Researcher: The binder covers a surface of prolines, a leucine, aromatic rings and charged side chains on a GyrI-like small molecule binding domain-containing protein from Eubacteriales.

The target sequence is: MIKNQENAIEEETIVIVLDPGKLENPDLDLRYDLPARIETATAGAVRNGGYDYIDPPPDQPGPLMGLFLRTGEPAAGLWPKVLELLRRERFWGNDLSQSAEIYISPGPRAELADCVRVYPV

The starting minibinder, 73 residues long, is: MSREGYRRLRREVYREKRSLPEDEKSGPLAIFLYIVDIILEALEGRISPEIAAKLVRVYAKFLIEKIREELKQ

In silico complex, binder last:
């Protein structure tokens, strides 16, 4: 029996992965401020799903910061709007589009390994 | 101290950082508060000591750079 969860059909996942070592100002509050801004900018279509730290590949200093977002709409149609926000706004002085990665998954809060990177291509 | 106690301290640290004057929010005091938050997160048990050590190393490097900038060394 494959995980047939009542919640699984409700929401998809968008993950923003940040590397603090690549930021001009590695403000730790990005884990709160960025999801909050995205939620406002998307009129609630993309909502905060929490954060976690991700072990990087062995040749990276890491750890990475994963900002997990939830949406009730197809993530494939929403992640470009998230990217546009990262490009047009500075967050604590950072241009996040320079080093951030964006991943999506059709399921709720999937592990990053089960998501597909959509940015950078 | 309990896990709830560490979470309460983390909220206090967050408020302290948010109350800094605007010109200090990117300075060494803000970075110091981030390091405190990381240590408290590890004490709370939310992250492993290994992850916390790696984060502290990143932020300590930034802290040193900011202090040197203020001292003009």

Modeller: Every structure here is computed, and effects on binding are estimated from the modelled interfaces rather than measured. Each variant is made from, and compared with, the best design so far, called the parent.

Researcher: In binder helix 3, F62 rests against target P26. What does F62→Y do?

Modeller: Predicted binding is about the same, so the parent stays. Tyrosine keeps the P26 contact and adds a hydrogen bond to the backbone of target E24, which apparently brings little net benefit.

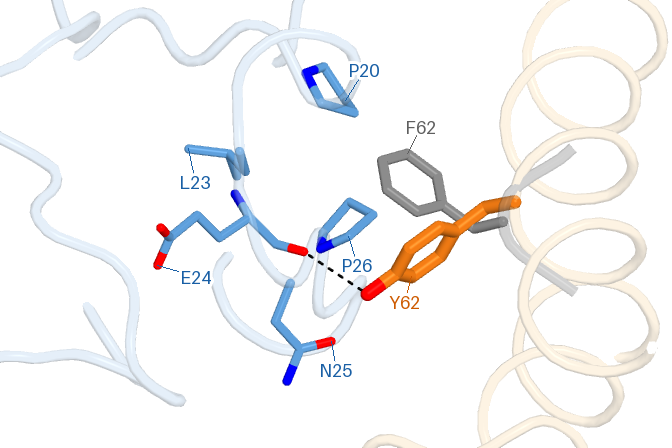
F62→Y near target E24 and P26, with the old side chain gray, the new one orange and target residues blue. These views use one predicted model apiece and draw its polar contacts as dashes; the description keeps to bonds found in a majority of the models.

Researcher: Binder loop residue R46 lies against target Y51 and hydrogen-bonds to its backbone. Y59, in helix 3, touches target P20, P26 and L28 and hydrogen-bonds to the P26 backbone. What about R46→Y with Y59→F?

Modeller: Predicted binding is far weaker, and the binder cannot be placed reliably. Removing the arginine and the tyrosine hydroxyl may cost those backbone bonds, but the effects cannot be separated.

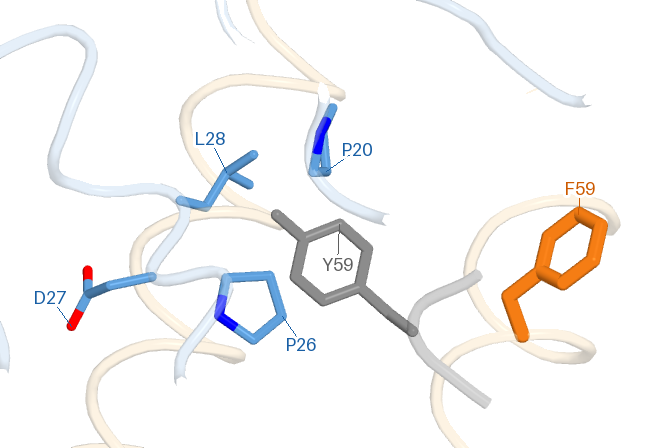
Y59→F, overlaid on the parent's pose, with target P20, P26, D27 and L28.

Researcher: Y34, in binder helix 2, contacts target D27 and L28, with a hydrogen bond to D27. How does Y34→I with R46→F fare?

Modeller: There is a large predicted loss. Both replacements remove hydrogen-bonding groups, a plausible cause, though the complex is too uncertain to show new contacts.

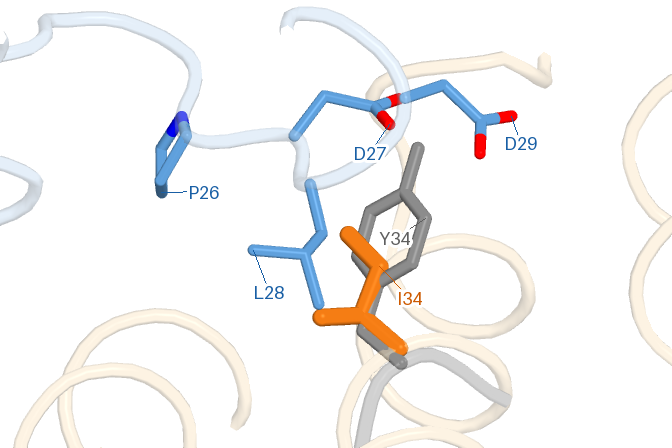
Y34→I beside target P26, D27, L28 and D29.

Researcher: In binder helix 3, V58 grazes target P20, G21 and G62, while F62 meets P26. What follows from V58→A with F62→A?

Modeller: Predicted affinity decreases. Neither alanine keeps a consistent contact with the target, probably because a methyl group is too short to reach it.

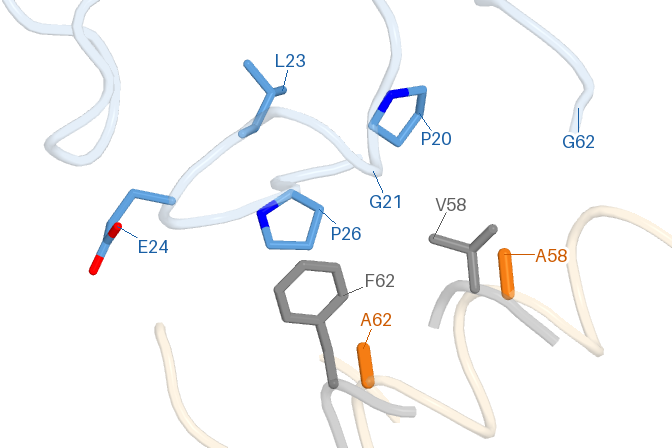
V58→A and F62→A near target P20, G21, P26 and G62.

Researcher: D37, in binder helix 2, touches target L28 and forms a salt bridge with R31. And D37→W?

Modeller: Predicted binding is much weaker, with no dependable placement of the binder. Tryptophan lacks the charge that pairs with R31 and may be too bulky here.

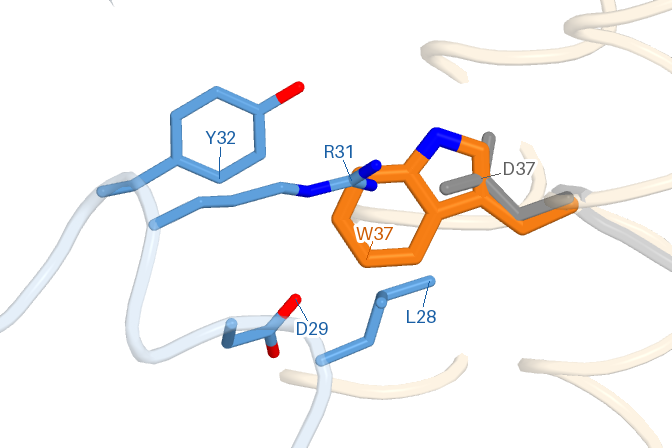
D37→W, overlaid on the parent's pose, with target L28, D29, R31 and Y32.

Researcher: R10, in binder helix 1, hydrogen-bonds to target Y32 and Y51 but sits near the like charge of R31. What does R10→M do?

Modeller: It brings a predicted loss. Methionine finds no lasting contact, which suggests that arginine's hydrogen bonds outweigh any repulsion.

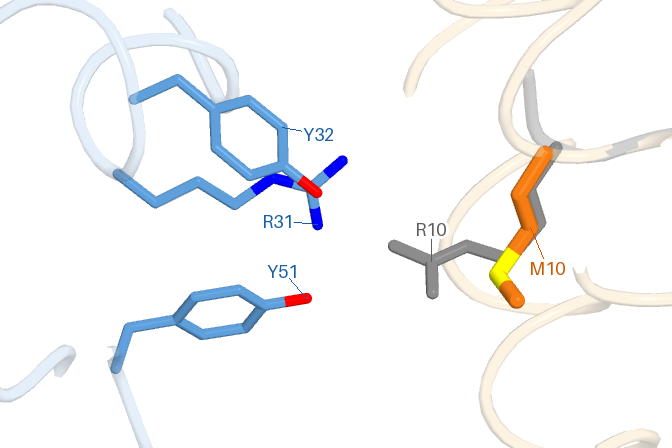
R10→M with target R31, Y32 and Y51.

Researcher: Binder Y59 lies against target P20, P26 and L28. What happens with Y59→K?

Modeller: Predicted affinity decreases sharply, so the starting design remains the parent. The bound arrangement is uncertain, but a flexible, charged lysine is probably a poor substitute for a ring on this nonpolar patch.

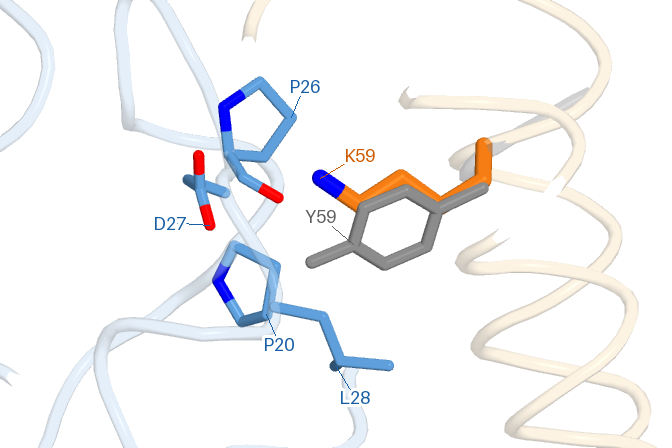
Y59→K, overlaid on the parent's pose, with target P20, P26, D27 and L28.

Researcher: Take that same tyrosine and binder Y34, which contacts target D27 and L28. How does Y34→N with Y59→W compare?

Modeller: Predicted binding is stronger, and this variant becomes the parent. W59 spreads over target P20, P26, D27 and L28, while N34 touches L28 and hydrogen-bonds to its backbone. Binder E41 also gains a hydrogen bond to target Y53. The broader ring may cover the patch better while the smaller asparagine leaves it room, but neither replacement is tested alone.

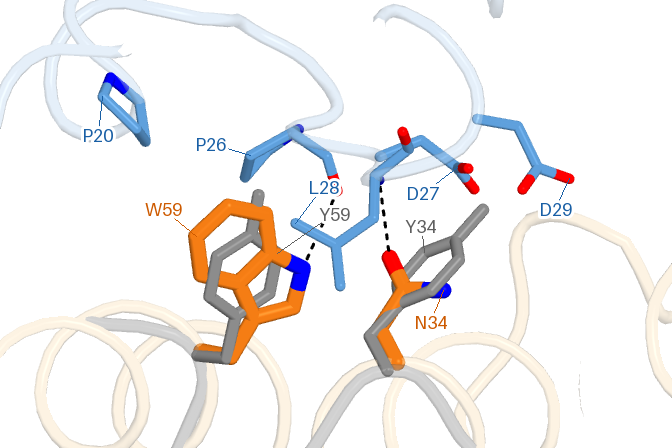
Y34→N and Y59→W with target P20, P26, D27, L28 and D29.

Researcher: In this parent, binder F62 touches target N25 and P26. What about F62→M?

Modeller: Predicted affinity is essentially unchanged, and F62 stays. Methionine meets target P20 and P26. Binder K17 and N34 gain contact with target D27, while Y14 loses target Y32. A sizeable nonpolar side chain seems sufficient at 62, even without a ring.

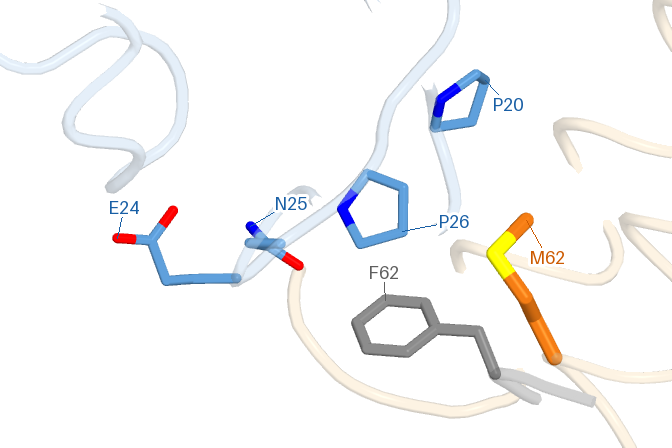
F62→M with target P20, E24, N25 and P26.

Researcher: And F62→E, at that same contact with target N25 and P26?

Modeller: The predicted loss is large. Glutamate only brushes target E24 and P26, although binder N34 gains a hydrogen bond to target D27. The acid probably covers proline poorly and may be repelled by E24.

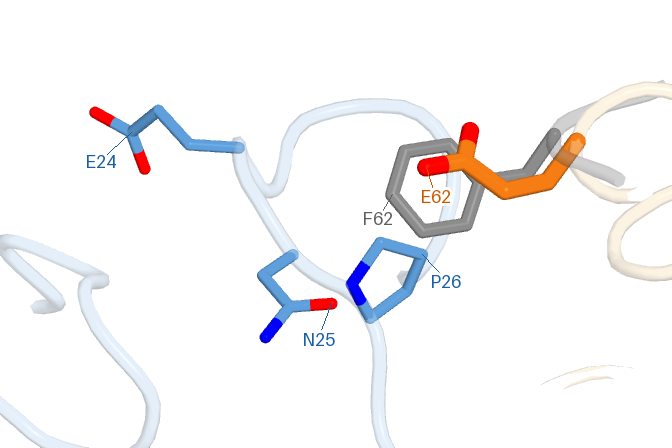
F62→E with target E24, N25 and P26.

Researcher: I38, in binder helix 2, sits against target L28. What does I38→F give?

Modeller: Much weaker predicted binding. Phenylalanine keeps L28 and reaches target Y53, while binder W59 loses contact with target D27. The ring may crowd the interface, but the contacts alone do not explain so large a drop.

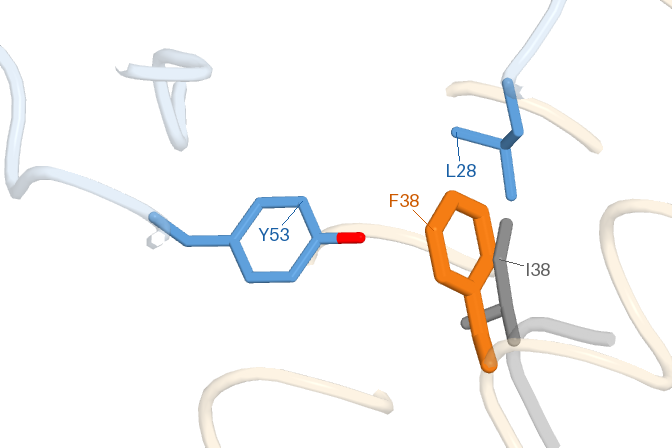
I38→F with target L28 and Y53.

Researcher: K17, in binder helix 1, forms salt bridges with target D27 and D29. What if K17→R accompanies F62→T, which replaces the ring on target N25 and P26?

Modeller: Predicted affinity decreases greatly. Arginine keeps the D29 bridge, loses the one to D27 and approaches the positive target R31. Threonine retains only P26. Poorer charge pairing, reduced packing or both could be responsible.

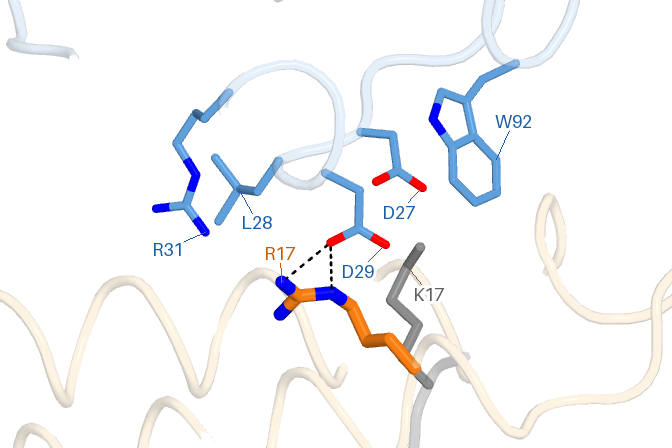
K17→R with target D27, D29, R31 and W92.

Researcher: I51, in binder helix 3, contacts target Y53. How does I51→M fare?

Modeller: Predicted affinity increases, making this the new parent. Methionine touches both Y53 and target P63, perhaps because its longer, unbranched chain fits between the rings. Binder E41 also settles against Y53, while K17 gains packing and N34 a hydrogen bond with target D27.

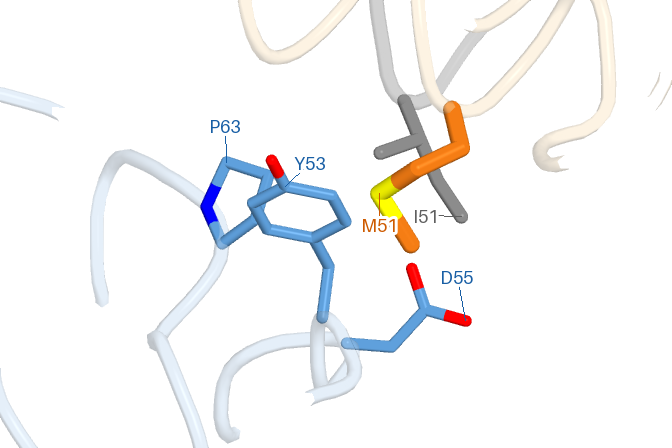
I51→M with target Y53, D55 and P63.

Researcher: Binder loop residue I47 touches target Y53, and F62 now covers target P20, G21 and P26. What about I47→Q with F62→Q?

Modeller: Predicted binding is weaker. Q47 still meets Y53, and Q62 touches P26 and hydrogen-bonds to the P20 backbone. Among other shifts, binder D37 nears the like charge of target D29, and Y14 loses target Y32. Polar amides may suit these ring surfaces less well, though each replacement's share is unknown.

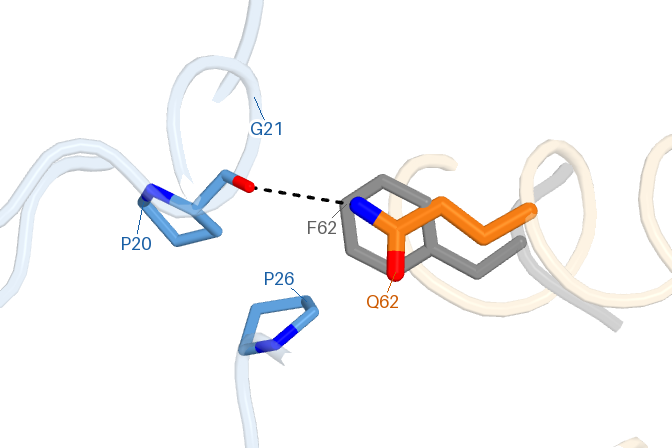
F62→Q with target P20, G21 and P26.

Researcher: E41, in binder helix 2, forms a salt bridge with target R31 and lies against Y51 and Y53, hydrogen-bonding to both. What does E41→V do?

Modeller: The result is a predicted loss. Valine only skims R31 and Y51, and binder R18 loses its salt bridge to target D29. New contacts elsewhere, with target N25 and L28, apparently cannot make up for glutamate's polar network.

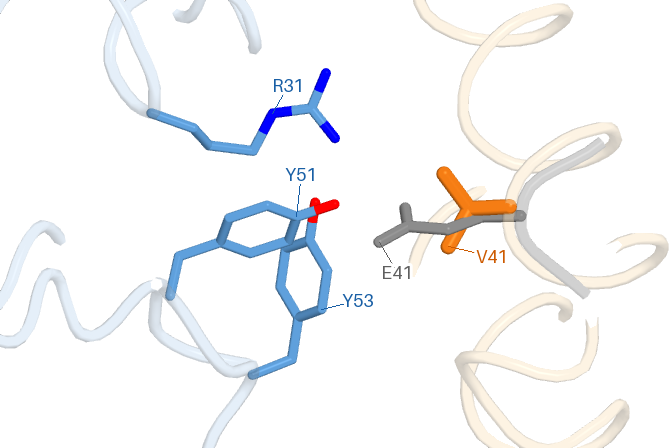
E41→V with target R31, Y51 and Y53.

Researcher: R18, in binder helix 1, pairs with target D29 and D33. K54, in helix 3, pairs with target D55 and touches P63. And R18→H with K54→R?

Modeller: Predicted binding holds about level, so the parent is retained. Histidine touches target D29 and W92 and hydrogen-bonds to D33, to which binder Y14 now bonds too. R54 preserves lysine's contacts. The new interactions may offset the lost salt bridges.

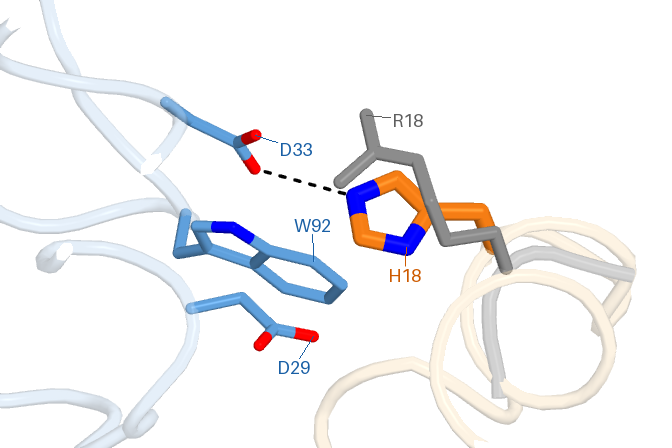
R18→H with target D29, D33 and W92.

Researcher: Y14, in binder helix 1, rests on target D29 and Y32, and E41 links target R31, Y51 and Y53. What comes of Y14→K with E41→Y?

Modeller: Predicted binding is far weaker. K14 keeps only Y32. Y41 lies against Y51 and Y53 without glutamate's salt bridge or hydrogen bonds. Their absence probably matters, as with valine, but K14 may contribute.

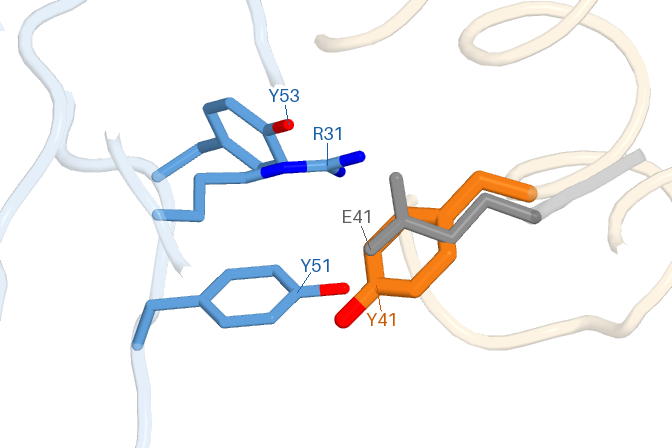
E41→Y with target R31, Y51 and Y53.

Researcher: Suppose E41→Y comes instead with I47→N, replacing the isoleucine on target Y53?

Modeller: That also gives a large predicted loss. Y41 again offers only packing, and N47 scarcely reaches target D52 and Y53. Binder R10 and N34 lose their hydrogen bonds to target Y32 and D27, respectively. The shared E41→Y is a likely cause, though it is never isolated.

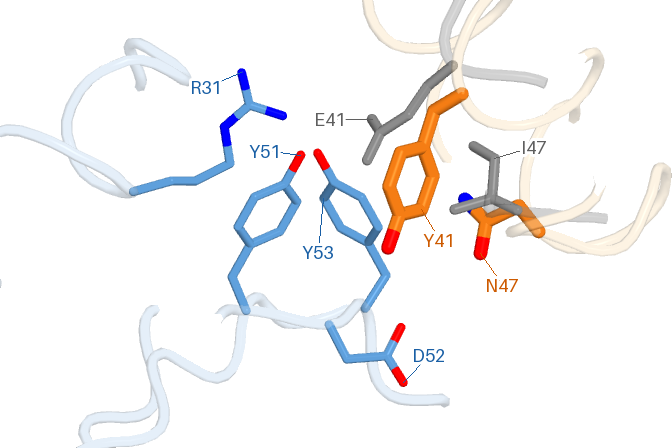
E41→Y and I47→N with target R31, Y51, D52 and Y53.

Researcher: R15, in binder helix 1, has no persistent contact with the target. What about R15→V?

Modeller: Predicted affinity hardly moves, and the parent stays. Valine does not engage the target either, which is probably why.

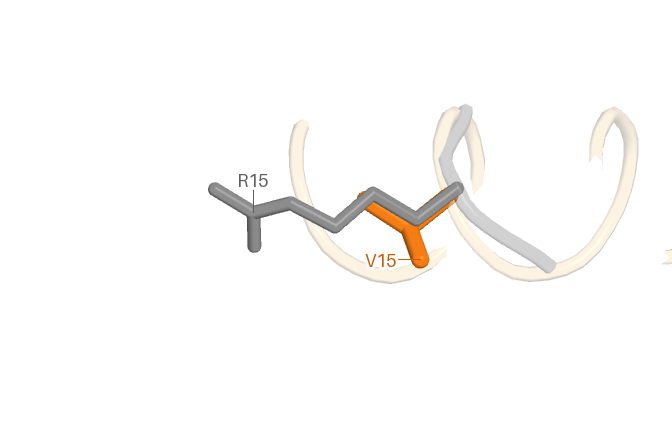
R15→V, with no target residue close enough to draw.

Researcher: Which design is best overall?

Modeller: The one carrying Y34→N, I51→M and Y59→W. Its predicted binding is far stronger than the starting design's, and its interface is modelled with confidence.

Its sequence is: MSREGYRRLRREVYREKRSLPEDEKSGPLAIFLNIVDIILEALEGRISPEMAAKLVRVWAKFLIEKIREELKQ

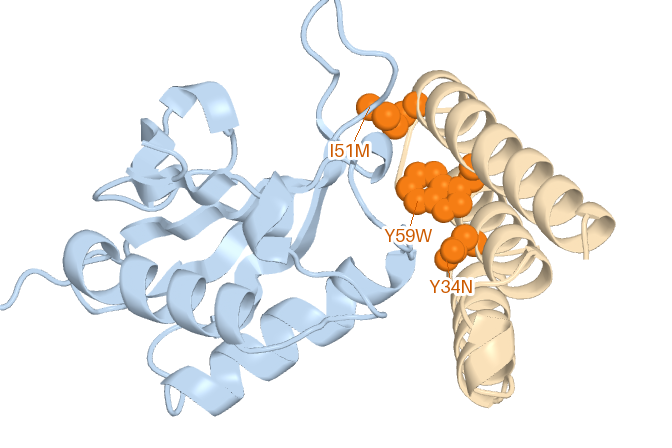
The whole final complex, with the target pale blue, the binder pale orange and side chains that differ from the start as orange spheres.

Researcher: What does this target want from a binder?

Modeller: The predictions favor nonpolar cover for target P20, P26 and L28. That comes from binder W59, introduced alongside the small polar N34, from I38, and from a sizeable, mostly nonpolar residue at 62, where phenylalanine, tyrosine and methionine all serve. On target Y53 and P63, they favor methionine over isoleucine at binder 51, with I47 and L55 packing nearby.

They also favor keeping the polar partners. Binder D37 and E41 supply acids for target R31, E41 and R10 hydrogen-bond to the target's tyrosines, and K17 pairs with target D27 and D29. There is more latitude at binder 15, and histidine at 18 with arginine at 54 is tolerated.

The predictions argue against tryptophan at binder 37, phenylalanine at 38, lysine at 59, an acid at 62, and giving up the hydrogen bonds at 10 or 41. Aromatics at 46, amides at 47, lysine at 14, arginine at 17 and small or polar residues at 62 also look unfavorable, though that evidence comes only from paired replacements.